# Shaping a nanobody against a bacterial ASCH domain-containing protein

The surface this nanobody covers on its target, a bacterial ASCH domain-containing protein, runs from a helix near the N-terminus across neighboring strands to loops bearing arginines. The complexes here are predicted, and every verdict on binding comes from computation rather than measurement.

Target sequence: MRTSASKTQTRVARWTPTLAKTRALSLRQPWAWLVVNGYKDIENRSWRTNHRGPLLIHASSTRTDFTIENLAKIEKIHGVRVPQKVDIGGIVGLVDVADCLQRHSSKWYFSGNWAWVLKRPQRLPFRECKAVVGLFTPKFKKR

Starting nanobody: QVQLQESGGGLVQAGGSLRLSCAASGNISSTIYMGWYRQAPGKEREFVAAIFWDGGTSYADSVKGRFTISRDNAKNTVYLQMNSLKPEDTAVYYCASGSDGYWGQGTQVTVSS

Computed backbone of the complex, before any changes:
């Protein structure tokens, strides 16, 4: 099914040693999926960041936002059909943090938050790791 | 696999300029990004600048407006133009490829007051 939702072009990347040492941020699903697939162009946070450039996107193990109700709202409001099965508990992709603003015109922005402006989304092969609160460098099992 | 070699470091007085170069052994036009990181003694390596496959750039706040990253795909080379240098810019600067994942050997930049 074709979606009419606004979408930034995405790419599929490969894991590299530089990416494995890149800082990450944990997002709950379905928001992580929407980001790395180019639909969601900001992340709402109560706190500002000075981080710029490459940021890994971790999909949280928490399922509290991954509900039939939220998926239906996303489809109705944004025209995006999120798969009912998505990865959790690991890294799912990469973005470029271009800015961090107190206001943003994106339809994904919620007033009162810092908008982390995300560009250049790329998917990565899922790689399991635990999250840490805030920005963190992932720790992976050695390959 | 892309091999990276940094050059252009040196000693410079505060307010001065340097241009770093990163020569790559392979094609850099399709890499996720090419970037610069730096590490001062006793500190963790930190992000400085990146240039992405689409030509877009990102900078650490501490260098925005003073540093400019660019690339020359014909020469497989990435540059970091560093203007208005400050003593806190003193570090070893490393080039990195996001797609192939290797650090270069680094080039020392020392900014004297």
């Amino acid at each position: 099914m074709r979606t009419s939702a606004s979408k930034t072009q995405t790419r599929v990347a490969r894991w590299t040693p530089t990416l494995a040492k890149t800082r990450a941020l944990s997002l709950r699903q379905p928001w992580a999926w929407l980001v790395v697939n180019g639909y969601k162009d900001i992340e709402n946070r109560s706190w500002r960041t000075n981080h710029r450039g490459p940021l890994l996107i971790h999909a949280s193990s928490t399922r509290t936002d991954f509900t039939i109700e939220n998926l239906a709202k996303i489809e109705k409001i944004h025209g995006v059909r999120v798969p009912q099965k998505v990865d959790i508990g690991g890294i799912v992709g990469l973005v470029d943090v271009a800015d961090c603003l107190q206001r943003h015109s994106s339809k994904w922005y919620f007033s009162g938050n810092w908008a982390w402006v995300l560009k250049r989304p790329q998917r990565l092969p899922f790689r399991e790791c635990k999250a840490v609160v805030g920005l963190f460098t992932p720790k992976f099992k050695k390959r | 696999q892309v091999q990276l070699q940094e050059s252009g470091g040196g000693l410079v007085q505060a307010g001065g300029s340097l241009r770093l170069s990163c020569a790559a052994s392979g094609n850099i036009s399709s890499t996720i990004y090419m970037g610069w990181y730096r590490q001062a003694p006793g500190k963790e390596r930190e992000f400085v600048a990146a240039i992405f496959w689409d030509g877009g750039t990102s900078y650490a706040d501490s260098v925005k407006g003073r540093f400019t990253i660019s690339r020359d795909n014909a020469k497989n080379t990435v540059y970091l133009q560093m203007n208005s240098l400050k003593p806190e810019d003193t570090a070893v600067y490393y080039c990195a490829s996001g797609s192939d994942g290797y650090w270069g050997q680094g080039t020392q930049v020392t900014v004297s007051s």

Numbering is sequential along each chain and follows no antibody scheme. At the outset, the binder's CDR1 lies against target residues including Ala13, Leu19 and Pro54, while CDR2 covers Pro54, Asp96 and Arg120. CDR3 offers its backbone to the target's Thr16 and Thr18, and the framework reaches Arg52. Each step makes one mutation in the parent, the best design up to that point.

## Step 1: G101K

With G101K in place, the binder is predicted to underperform the parent. Gly101 in CDR3 makes a backbone hydrogen bond to the target's Thr18, whereas the lysine variant cannot be placed reliably. The loop may need glycine's flexibility, or may lack room for a long, charged side chain.

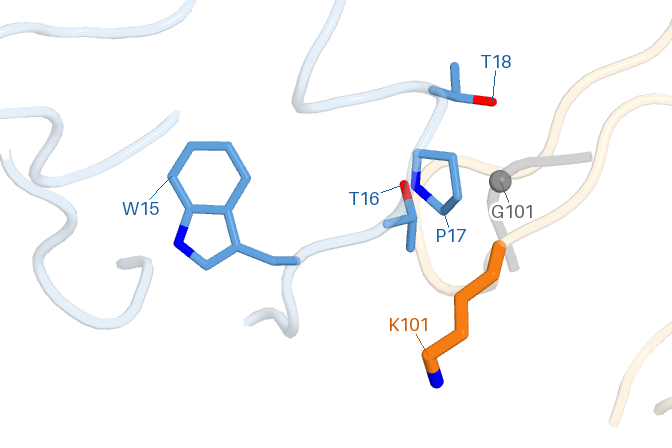
G101K near target residues Trp15, Thr16, Pro17 and Thr18, with the old side chain in gray, the new one in orange and the target's residues in blue. Only one of the repeated predictions is pictured each time, with dashes for its possible hydrogen bonds; a bond that most other predictions lack is treated as absent in the text.

## Step 2: F52M

With F52M installed, we expect an inferior binder. Phe52 in CDR2 rests against the target's Pro54, Asp96 and Arg120, and methionine leaves the docking uncertain. A flat, rigid ring probably spans these residues better than a flexible chain.

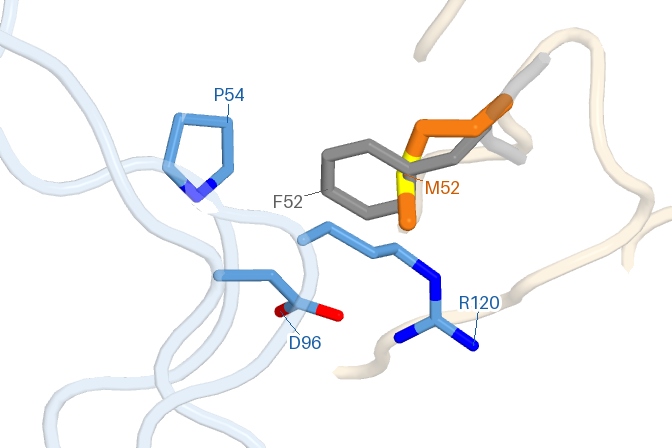
F52M laid onto the parent's pose, with target Pro54, Asp96 and Arg120.

## Step 3: Y59L

Carrying Y59L, the binder is predicted to be about as strong as the parent, which stays in place. Tyrosine and leucine alike only graze the target's Arg52, so this CDR2 side chain seems to contribute little.

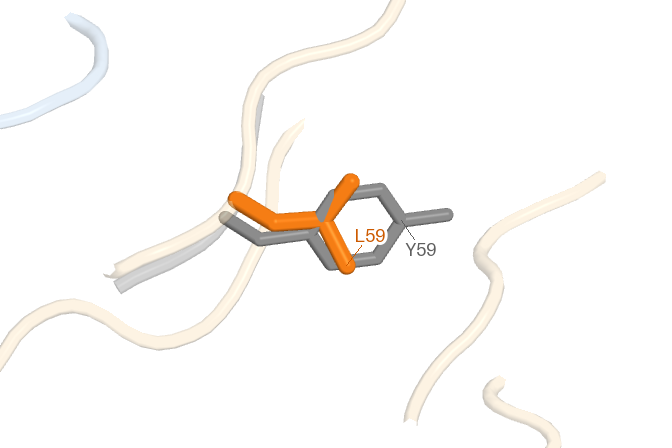
Y59L, with no target residue close enough to be drawn.

## Step 4: Y33S

With Y33S applied, predicted binding is reduced. Tyr33 in CDR1 leans on the target's Pro54, and the serine variant finds no well-defined position. Aromatic rings pair well with proline, and serine is presumably too small to replace that surface.

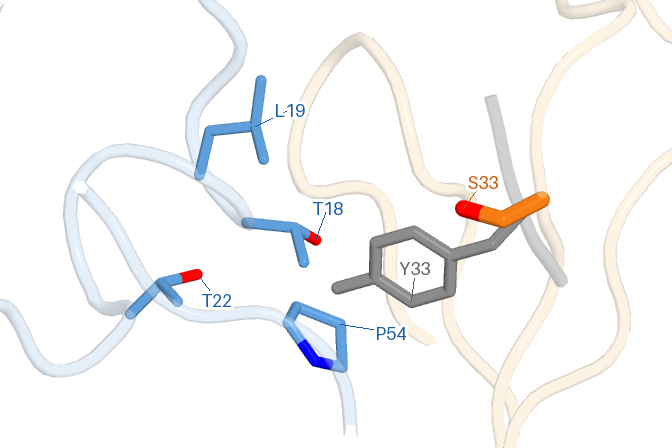
Y33S laid onto the parent's pose, with target Thr18, Leu19, Thr22 and Pro54.

## Step 5: D54E

With D54E in place, the modelled binder falls short of the parent. Asp54 in CDR2 lies against the target's Arg120 and forms a salt bridge with it. Glutamate keeps the charge, yet gives no dependable complex, which suggests that the carboxylate's reach or the shape of the turn matters too.

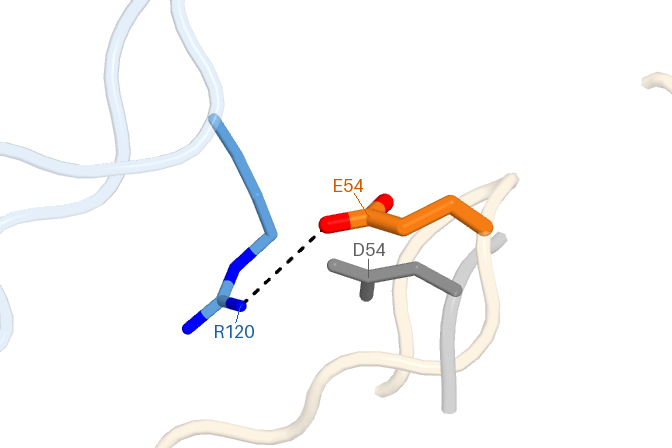
D54E beside target Arg120.

## Step 6: Y102Q

With Y102Q installed, the prediction is for a roughly equivalent binder, and the parent is kept. Tyr102 in CDR3 just brushes the target's Thr18, and glutamine makes no lasting contact. The hydrogen bond from the binder's Gly101 to Thr18 also disappears, so that bond alone is unlikely to explain step 1.

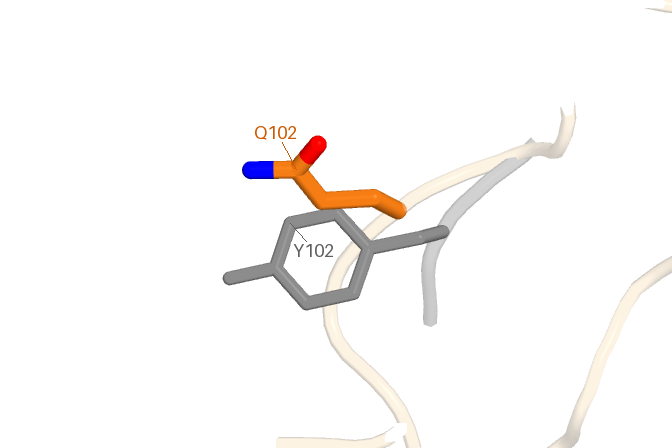
Y102Q, with no target residue near enough to be shown.

## Step 7: S58H

Carrying S58H, the binder is computed to be weaker than the parent. Ser58 in CDR2 hydrogen-bonds to the target's Asp96, and with histidine the placement becomes unreliable. A compact hydroxyl suits a nearby carboxylate, while an imidazole may be too bulky to take its place.

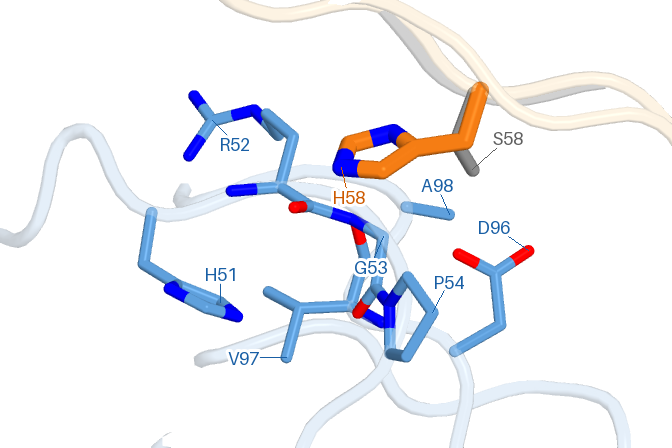
S58H laid onto the parent's pose, with target residues including Arg52, Asp96 and Val97.

## Step 8: A50V

With A50V applied, binding is expected to drop. Ala50 in CDR2 makes only glancing contact with the target's Pro54, yet valine yields no convincing arrangement. Its branch may crowd the proline or disturb the binder's aromatic residues around it.

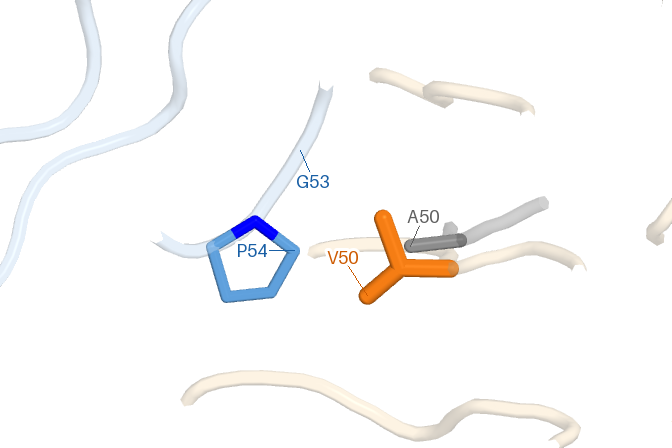
A50V near target Gly53 and Pro54.

## Step 9: G98I

With G98I in place, the binder is predicted to trail the parent. Gly98 in CDR3 hydrogen-bonds through its backbone to the target's Thr16, and the isoleucine variant has no settled docking. A bulky, β-branched side chain plausibly interferes with the loop's close approach.

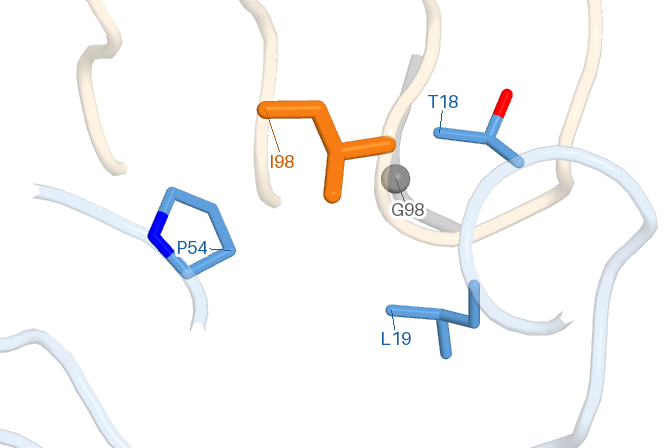
G98I laid onto the parent's pose, with target Thr18, Leu19 and Pro54.

## Step 10: A96Q

With A96Q installed, the binder is predicted to be far superior, and it becomes the parent. Ala96 in CDR3 scarcely reaches the target's Thr18, whereas glutamine packs against it. The longer side chain likely fills a gap, with a polar tip that suits a threonine neighbor.

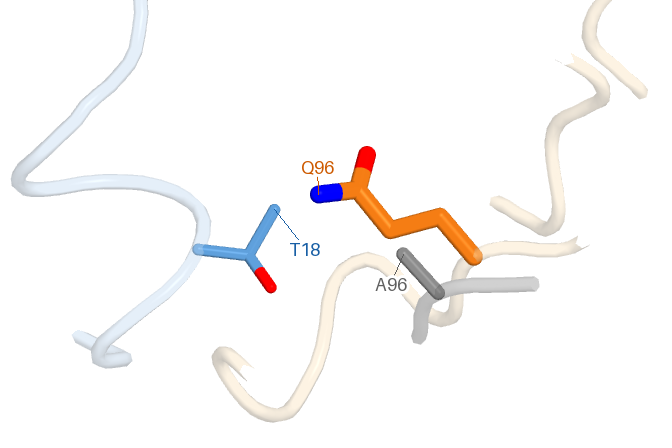
A96Q beside target Thr18.

## Step 11: D100Y

Carrying D100Y, the binder is computed to be stronger than the parent, so this mutation joins A96Q. Asp100 in CDR3 skims the target's Thr16, Pro17 and Thr18, while tyrosine holds no consistent contact. The gains lie in CDR2, where Trp53 meets the target's Gln9 and the backbone of Thr57 hydrogen-bonds to its Arg120. The binder may sit differently, but the contacts at position 100 do not explain the improvement.

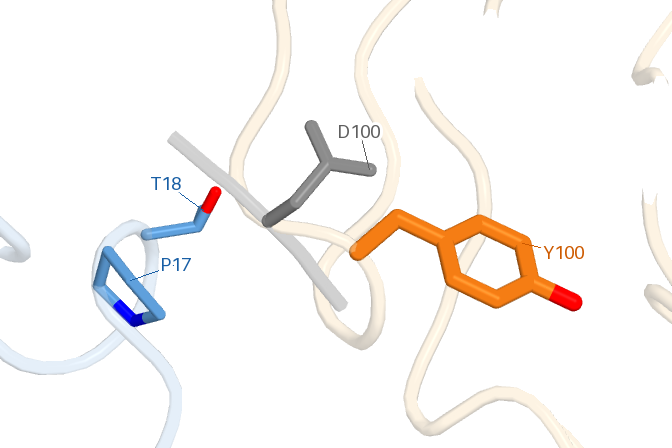
D100Y near target Pro17 and Thr18.

## Step 12: I32W

With I32W applied, predicted binding is greatly reduced. Ile32 in CDR1 nestles against the target's Ala13 and Leu19; tryptophan instead reaches Pro54, Leu94, Val95, Arg120 and Gln122. The binder's Trp53 picks up target Arg120 and its Trp103 picks up Thr18, but Phe52 leaves Pro54 and both gains of step 11 vanish. The indole appears to win its contacts by displacing a better arrangement.

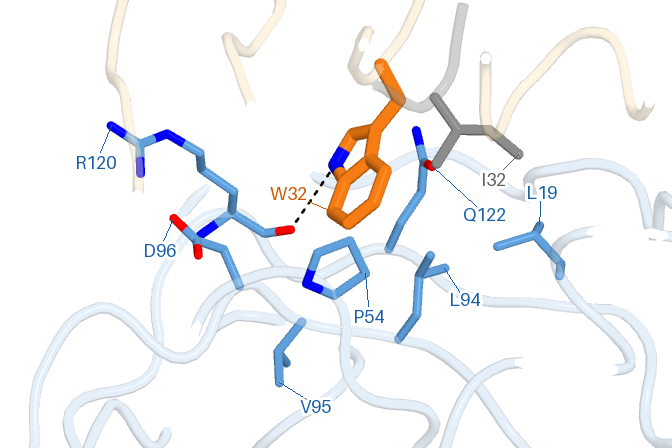
I32W among target residues including Leu19, Pro54, Leu94, Arg120 and Gln122.

## Step 13: S58N

With S58N in place, the modelled binder falls far behind the parent. Ser58 now hydrogen-bonds to the target's Asp96 and the backbone of Val97; asparagine keeps both bonds and also presses against Asp96.

Elsewhere, the binder's Ile32 trades target Leu19 for Gln122, Tyr33 meets Leu19, and Gln96 bonds to the Thr18 backbone, while the gains of step 11 are lost. The local bonds do not account for so large a fall, but a little extra bulk may shift the whole interface.

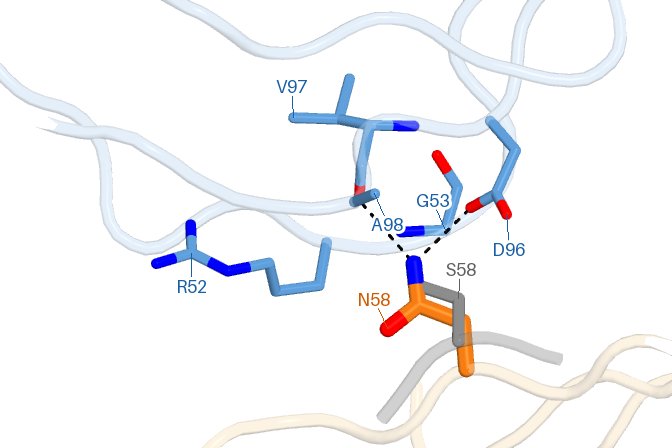
S58N with target Arg52, Gly53, Asp96, Val97 and Ala98.

## Step 14: G56P

With G56P installed, we expect a much inferior binder. Gly56 in CDR2 sits at the fringe of the target's Arg120, and the proline variant cannot be docked with any certainty. Proline restricts the backbone and may distort the turn that presents the binder's Asp54 to that arginine.

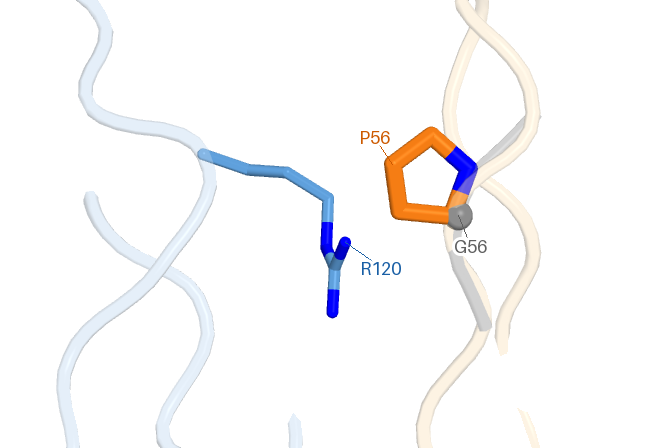
G56P laid onto the parent's pose, with target Arg120.

## Step 15: G98S

Carrying G98S, the binder is predicted to be stronger than the parent, and the mutation is carried forward. Serine keeps glycine's backbone hydrogen bond to the target's Thr16, and the binder's Tyr100 gains one to Thr18. Its Ile32 moves from target Leu19 to Leu94, while Trp53 releases Gln9 and Arg11. Serine may steady CDR3 while remaining small enough to fit where isoleucine apparently does not.

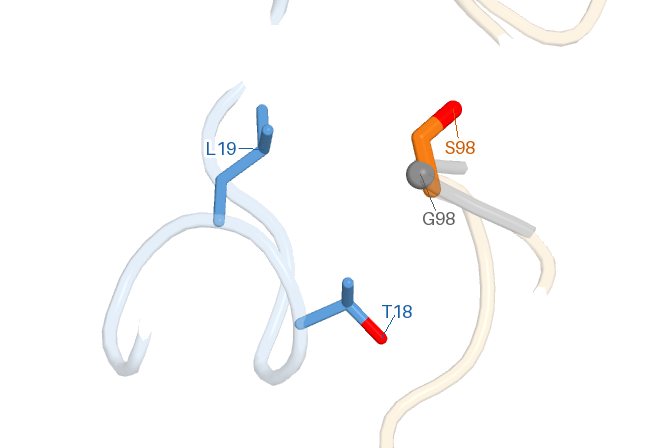
G98S near target Thr18 and Leu19.

## Step 16: S58R

With S58R applied, computed binding is sharply reduced. Arginine replaces serine's hydrogen bond to the target's Asp96 with a salt bridge and lies against Arg52, Asp96 and Ala98, but brings its positive charge close to Arg120. The binder's Trp53 regains target Arg11, while Phe52 loses Pro54 and Asp61 loses a salt bridge to Arg48. Repulsion may contribute, though size is the simplest explanation covering histidine, asparagine and arginine together.

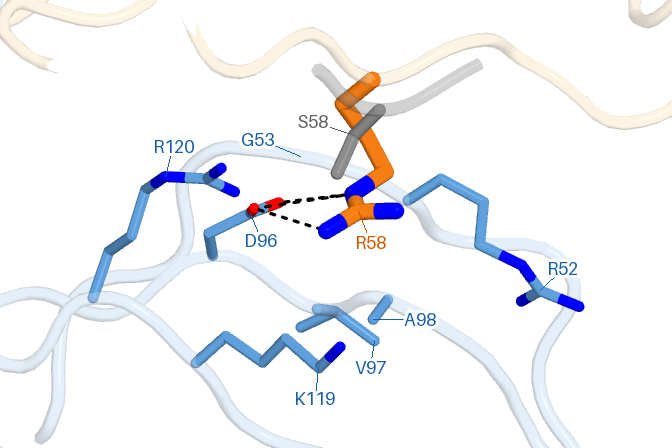
S58R with target residues including Arg52, Asp96, Ala98 and Arg120.

## The resulting design

The best design combines A96Q, D100Y and G98S, all in CDR3. Its interface is modelled with confidence, and it is predicted to bind far better than the starting nanobody.

Final nanobody: QVQLQESGGGLVQAGGSLRLSCAASGNISSTIYMGWYRQAPGKEREFVAAIFWDGGTSYADSVKGRFTISRDNAKNTVYLQMNSLKPEDTAVYYCQSSSYGYWGQGTQVTVSS

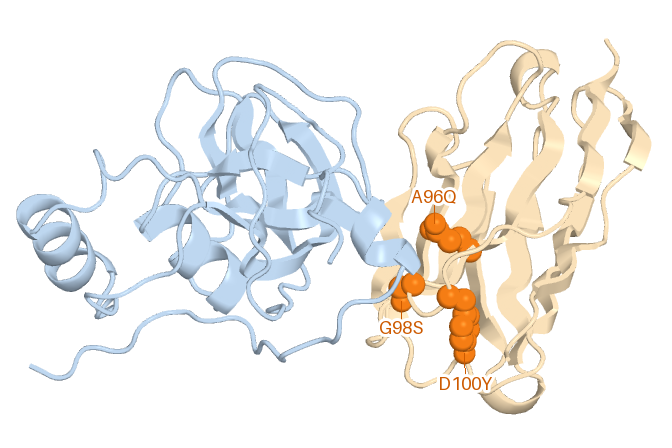
The final complex, with the target in pale blue, the binder in pale orange and the side chains that differ from the start as orange spheres.

## What this target wants from a binder

Around the target's Pro54, the predictions favor aromatic rings at binder positions 33 and 52, with a small alanine at 50. The target's arginines pair with aspartates: binder Asp54 with Arg120, and Asp61 with Arg48 and Arg52. Ile32 provides a medium-sized hydrophobe for target Ala13 and Leu94, and the small hydroxyl of Ser58 suits Asp96. The binder's Phe47, against Arg52 and Gly53, and Trp53, against Gln122, also contribute contacts, though neither is varied here.

At the target's Thr16 and Thr18, the models favor a close-fitting CDR3, with Gln96 against Thr18 and backbone hydrogen bonds from Ser97, Ser98 and Tyr100. Positions 59 and 102 appear tolerant of the substitutions tried.

The predictions argue against added bulk at 32, 50 and 58, a large branched residue at 98, a longer acid at 54, proline at 56 and lysine at 101. Even a new salt bridge or a broader contact tends to disappoint when it unsettles the rest of the interface.